Q: What are the two sequences?

A: The target is a STAS/SEC14 domain-containing protein from a Marinilabiliales bacterium: MIEKRKDEFGEYLFVKSNSMVNIEDMIAGIQYLENDNSLPRKLRIIEDARSAEVNFSPIDTSELSEHMHKVALKYDYIKHAVIHSNPRNTAMAMLVQKNKKDQNYFLEVFSTFEGAIHWLKNS

The starting binder is an antibody Fv: VH: QVQLQQPGTELVNPGASLKMSCKTSGYDSTKYSIHWVKQTPGQGLEWIGAIDPKNGVTSYSQKFKGKATLTTDTSSSTAYMQLSSLTSEDSAVYYCARRSLGTLDYWGQGTSVTVSS VL: QIVLTQSPSSLAVSVGEKVTLSCKSSQSLSTSNYGKNLLAWYQQKSGRSPKLLLHWASTRASGVPDRFTGSGSGTDFTLTISSVKAEDLAVYYCQQYYGYPYTFGGGTKLEIK

Numbering is sequential along each chain. Binder residues carry a VH or VL label, and unlabelled residues are the target's. All structures and outcomes here are a model's predictions, plausible but unconfirmed by experiment.

Q: What is the site like?

A: It is acidic and made largely of helices and loops. VH covers Pro58 to Glu66, with VH Arg99 forming salt bridges to Asp60 and Glu63. VL lies mostly over Asn18 to Ala28.

Q: What does the first round's VH Leu101→His do?

A: This CDR-H3 leucine rests against Ile27, and its backbone hydrogen-bonds to Glu63. The edit is predicted to be tolerated, but is not kept. Histidine loses Ile27 and retains the backbone bond, which may matter more.

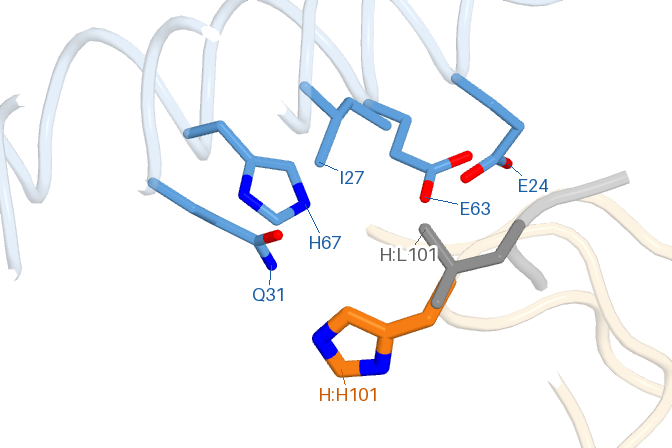
VH Leu101→His near Ile27 and Glu63, with the old side chain gray, the new one orange and target residues blue. Only one of the repeated predictions is pictured each time, with dashes for its possible hydrogen bonds; some don't hold up in repeat predictions, and the text doesn't count them.

Q: And VH Gly102→Asn, next door?

A: The glycine's backbone hydrogen-bonds to Glu24. Predicted affinity hardly moves, so the starting design stays. Asparagine finds no stable partner and the VH Arg99 bridge to Asp60 disappears, losses that the outcome does not reflect.

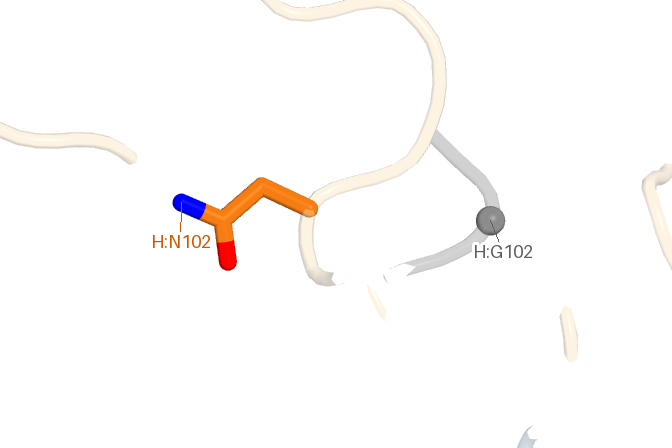
VH Gly102→Asn, with the old binder laid onto the new pose and no target residue close enough to draw.

Q: What about VH Ala50→Phe with VH Lys54→Tyr?

A: In CDR-H2, the alanine grazes Ile59, while the lysine lies against the like-charged Lys101. The pair brings a large predicted loss and is dropped. The model cannot place the binder reliably. Either ring might crowd the interface, but their effects cannot be separated.

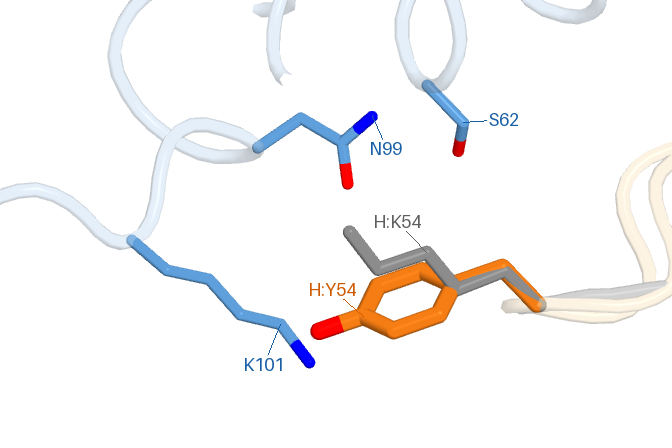
VH Lys54→Tyr, with the variant laid onto the earlier pose near Ser62, Asn99 and Lys101.

Q: How does VH Asp52→Asn fare?

A: This CDR-H2 aspartate touches Ile59 and hydrogen-bonds to Ser62. Predicted affinity increases, making this the running best. Asparagine keeps those contacts and adds hydrogen bonds to the backbone of Pro58 and Ile59. VH Asn55 also bonds to the Pro58 backbone, and VH Lys31 and VH Tyr32 engage Glu63. An amide can donate hydrogen bonds where a carboxylate cannot, and shedding a negative charge probably suits this acidic patch.

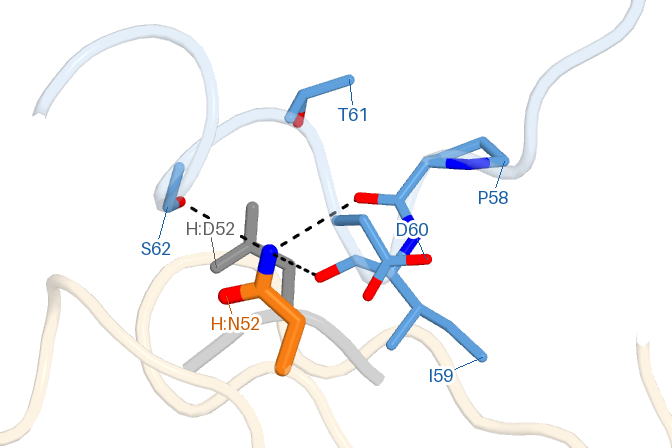
VH Asp52→Asn beside the target stretch from Pro58 to Ser62.

Q: What comes of VH Ser100→Tyr?

A: The serine, in CDR-H3, only brushes Glu63. The edit is predicted to be advantageous and joins VH Asn52 in the running best. Tyrosine reaches His67, and its ring probably supplies packing that serine is too short to offer. VL adjusts too: VL Ser32 trades the backbone of Asn18 for that of Met20, and backbone hydrogen bonds link VL Asn33 to Asp25 and VL Tyr98 to Asn22.

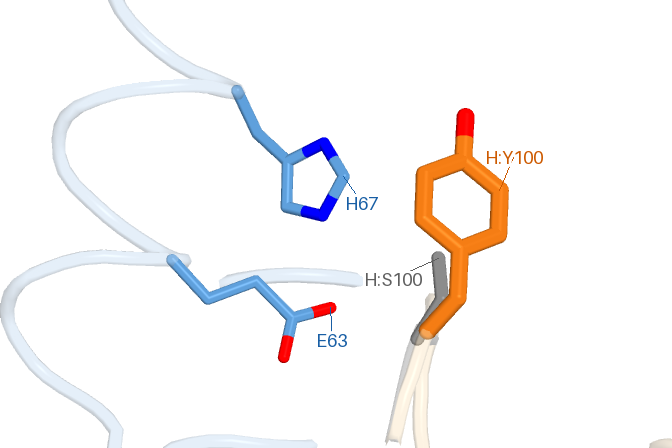
VH Ser100→Tyr with Glu63 and His67.

Q: And VH Leu101→Val?

A: The leucine now leans on His67, still bonding to Glu63 through its backbone. Predicted affinity is about level, and leucine stays. Valine touches Ile27 instead, and VL Asn33 loses its bond to Asp25. As with histidine, the Glu63 bond survives, suggesting some freedom in the side chain.

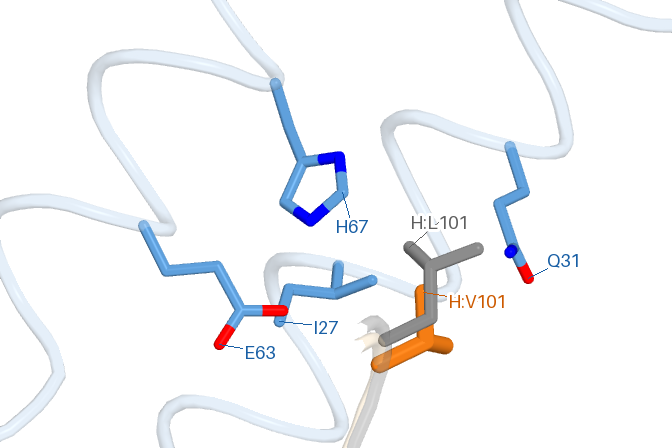
VH Leu101→Val among Ile27, Gln31, Glu63 and His67.

Q: What happens with VH Lys31→Ser plus VH Val57→Ala?

A: The CDR-H1 lysine has a salt bridge to Glu66 and a backbone-to-backbone bond with Glu63. The CDR-H2 valine sits against Pro58 and Ile59. The pair is predicted to be tolerated and is not adopted. Serine keeps the backbone bond and hydrogen-bonds to Glu66, perhaps compensating for the bridge, while alanine retains valine's partners.

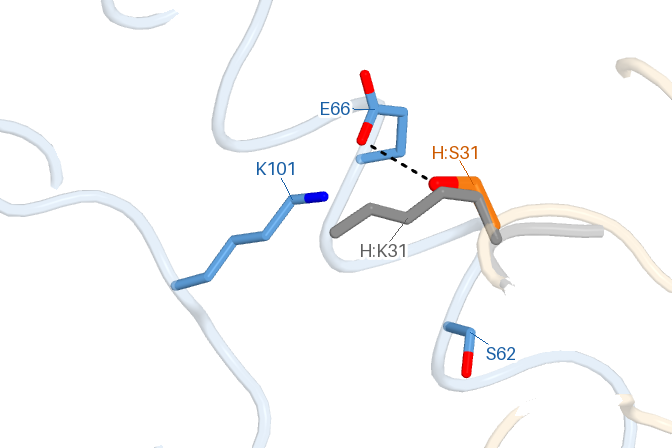
VH Lys31→Ser near Ser62, Glu66 and Lys101.

Q: What about VH Val57→Ala alone?

A: Again the valine starts against Pro58 and Ile59. There is no clear predicted gain or loss, so the running best stands. A methyl group seems enough to reach both, although VL Ser32 and VL Asn33 lose contact with Ser19 and Ser17, respectively.

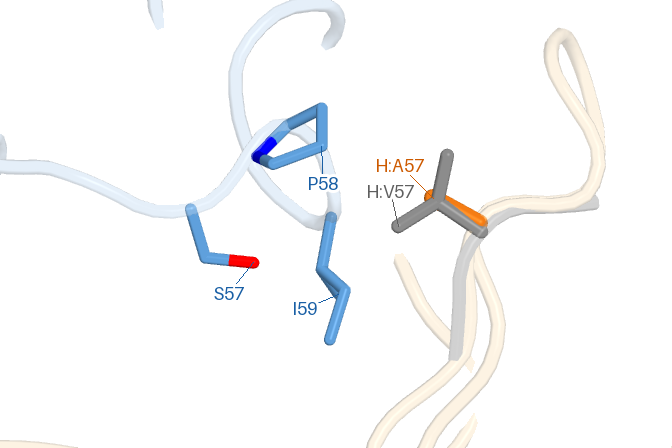
VH Val57→Ala beside Ser57, Pro58 and Ile59.

Q: What does VL Trp56→Phe do?

A: This CDR-L2 tryptophan lies against Gln31. Predicted affinity decreases, and tryptophan is retained. Phenylalanine touches Glu24 instead, while VL Asn33 loses its Asp25 bond and VL Tyr100 leaves Ile59. The larger ring may be needed to reach Gln31 and keep VL seated.

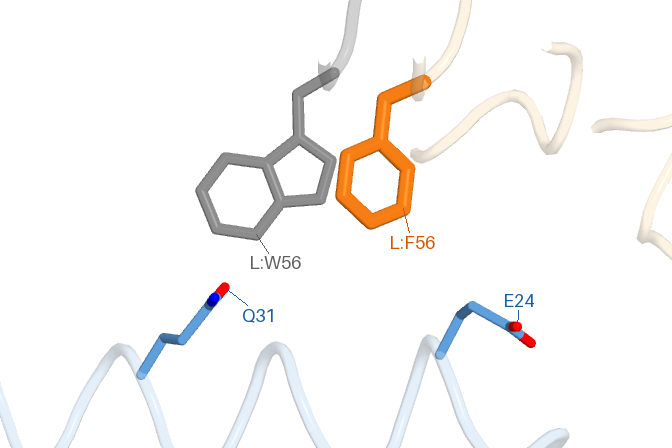
VL Trp56→Phe with Glu24 and Gln31.

Q: And VH Ser33→Met with VH Lys54→Thr?

A: The CDR-H1 serine hydrogen-bonds to Asp60, and the lysine now just skims Ser62. Together the edits are predicted to be severely damaging and are discarded. No reliable pose emerges. Methionine may be too bulky and lacks serine's hydroxyl, but the change at VH 54 could also be responsible.

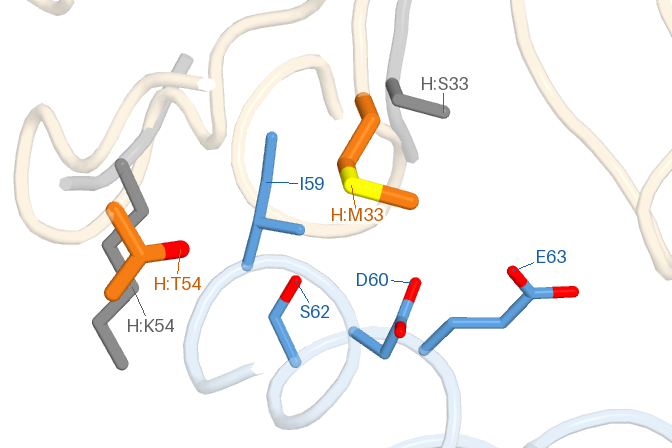
VH Ser33→Met and VH Lys54→Thr near Ile59, Asp60, Ser62 and Glu63.

Q: How about VH Thr30→Glu with VH Gly102→Asp?

A: The threonine lightly touches Ser62, as the glycine does Glu24 and Glu63. Predicted affinity decreases sharply, and neither edit is kept. The model finds no convincing arrangement. Added negative charge probably meets repulsion from the acidic surface, which fits the earlier tolerance of neutral asparagine at VH 102, though neither edit is isolated.

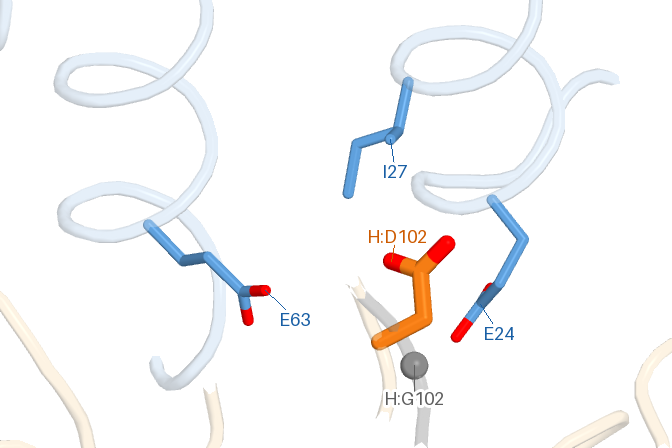
VH Gly102→Asp near Glu24, Ile27 and Glu63.

Q: What follows from VH Val57→Ala with VH Thr103→Ser?

A: The valine contacts Pro58 and Ile59, while the CDR-H3 threonine has no lasting target contact. The result is a predicted gain, and both edits enter the running best. Alanine keeps the same partners and serine gains none, so contacts do not explain it. Since alanine alone made little difference, the serine or the combination may act through loop shape.

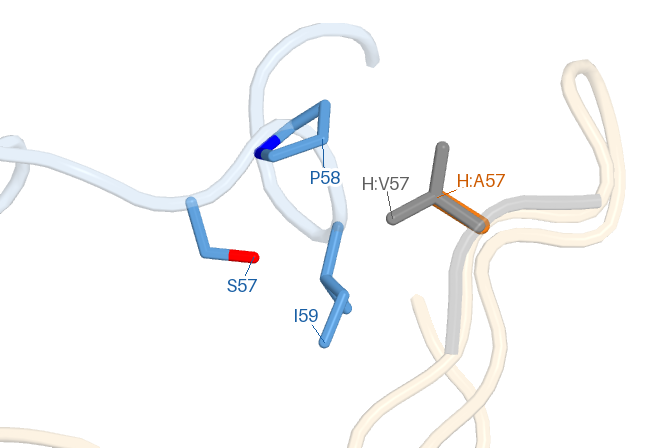
VH Val57→Ala against Ser57, Pro58 and Ile59.

Q: And VH Lys31→Arg with VH Ala57→Leu?

A: The lysine holds Glu66 and the Glu63 backbone, and the alanine meets Pro58 and Ile59. A large predicted loss leaves the running best unchanged. Arginine keeps the salt bridge but loses the backbone bond, leucine touches only Pro58, and VH Asn52 and VH Asn55 both release the Pro58 backbone. Leucine may push CDR-H2 away, though arginine could share the blame.

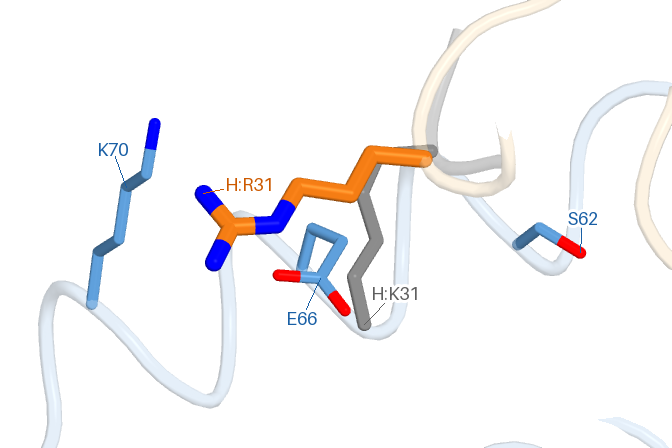
VH Lys31→Arg near Ser62, Glu66 and Lys70.

Q: What does VH Leu101→Glu do?

A: Here the leucine contacts Gln31 and His67, with its backbone bonded to Glu63. The edit is predicted to be damaging and is set aside. Glutamate hydrogen-bonds to Gln31 and keeps the other partners, but VH Ser33 and VH Arg99 lose contacts with Asp60. Since histidine and valine are tolerated, negative charge near Glu63 is the likely problem.

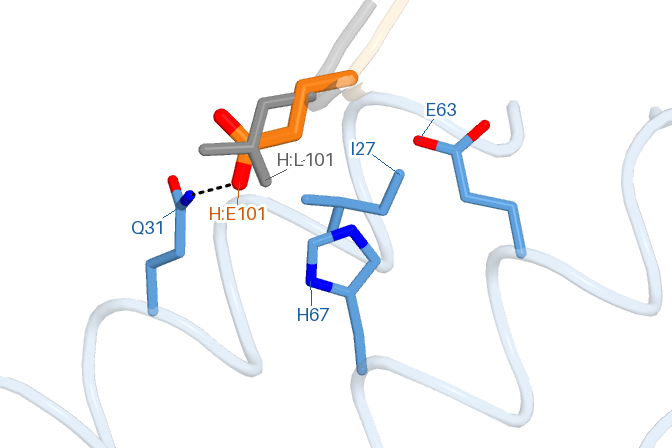
VH Leu101→Glu among Ile27, Gln31, Glu63 and His67.

Q: What about VL Ser32→Val with VL Tyr102→Phe?

A: The CDR-L1 serine hydrogen-bonds to the Met20 backbone and, through its own backbone, to Asp25. The CDR-L3 tyrosine grazes Glu24 and Asp60. Predicted affinity decreases, so both are rejected. Valine merely touches Ser19, phenylalanine has no stable partner, VH Ser33 loses Asp60, and the bridge from VH Arg99 to Glu63 breaks. Each edit removes a hydroxyl, and either could unsettle the polar network.

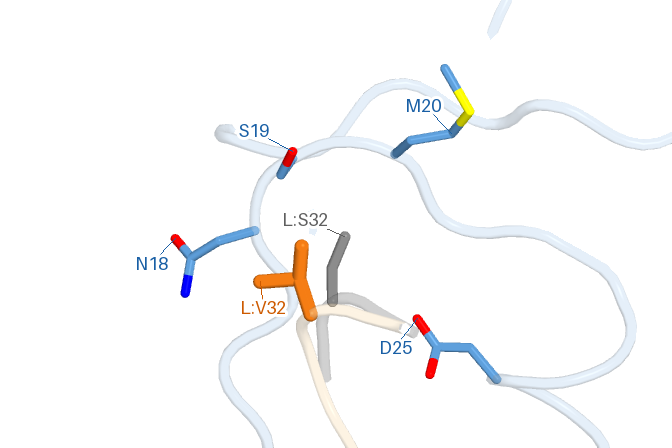
VL Ser32→Val near Asn18, Ser19, Met20 and Asp25.

Q: Which design is best overall?

A: The one carrying VH Asp52→Asn, VH Val57→Ala, VH Ser100→Tyr and VH Thr103→Ser. Its predicted affinity is far above the start's, with moderate confidence in the modelled interface.

Its sequence is: VH: QVQLQQPGTELVNPGASLKMSCKTSGYDSTKYSIHWVKQTPGQGLEWIGAINPKNGATSYSQKFKGKATLTTDTSSSTAYMQLSSLTSEDSAVYYCARRYLGSLDYWGQGTSVTVSS VL: QIVLTQSPSSLAVSVGEKVTLSCKSSQSLSTSNYGKNLLAWYQQKSGRSPKLLLHWASTRASGVPDRFTGSGSGTDFTLTISSVKAEDLAVYYCQQYYGYPYTFGGGTKLEIK

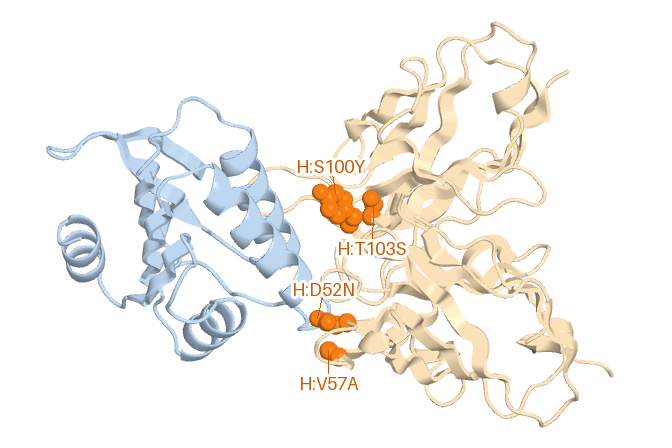
The whole final complex, with the target pale blue, the binder pale orange and side chains that differ from the start as orange spheres.

Q: What does this target want from a binder?

A: The predictions favor positive or neutral polar groups facing its acids: VH Arg99 bridging Glu24, Asp60 and Glu63, VH Ser33 and VL Tyr100 bonding to Asp60, and lysine or perhaps serine at VH 31 for Glu66. They favor an amide at VH 52 for the Pro58 and Ile59 backbone, with a small side chain at VH 57.

Large aromatics suit VH 100, against His67, and VL 56, against Gln31. CDR-L1 covers the Asp25 region, with VL Ser32 bonding to the Met20 backbone. VH 101 accepts several side chains, but an acid there is disfavored. Paired edits suggest, less firmly, avoiding acids at VH 30 and VH 102, bulk at VH 33, VH 50 and VH 57, and loss of the hydroxyls at VL 32 and VL 102.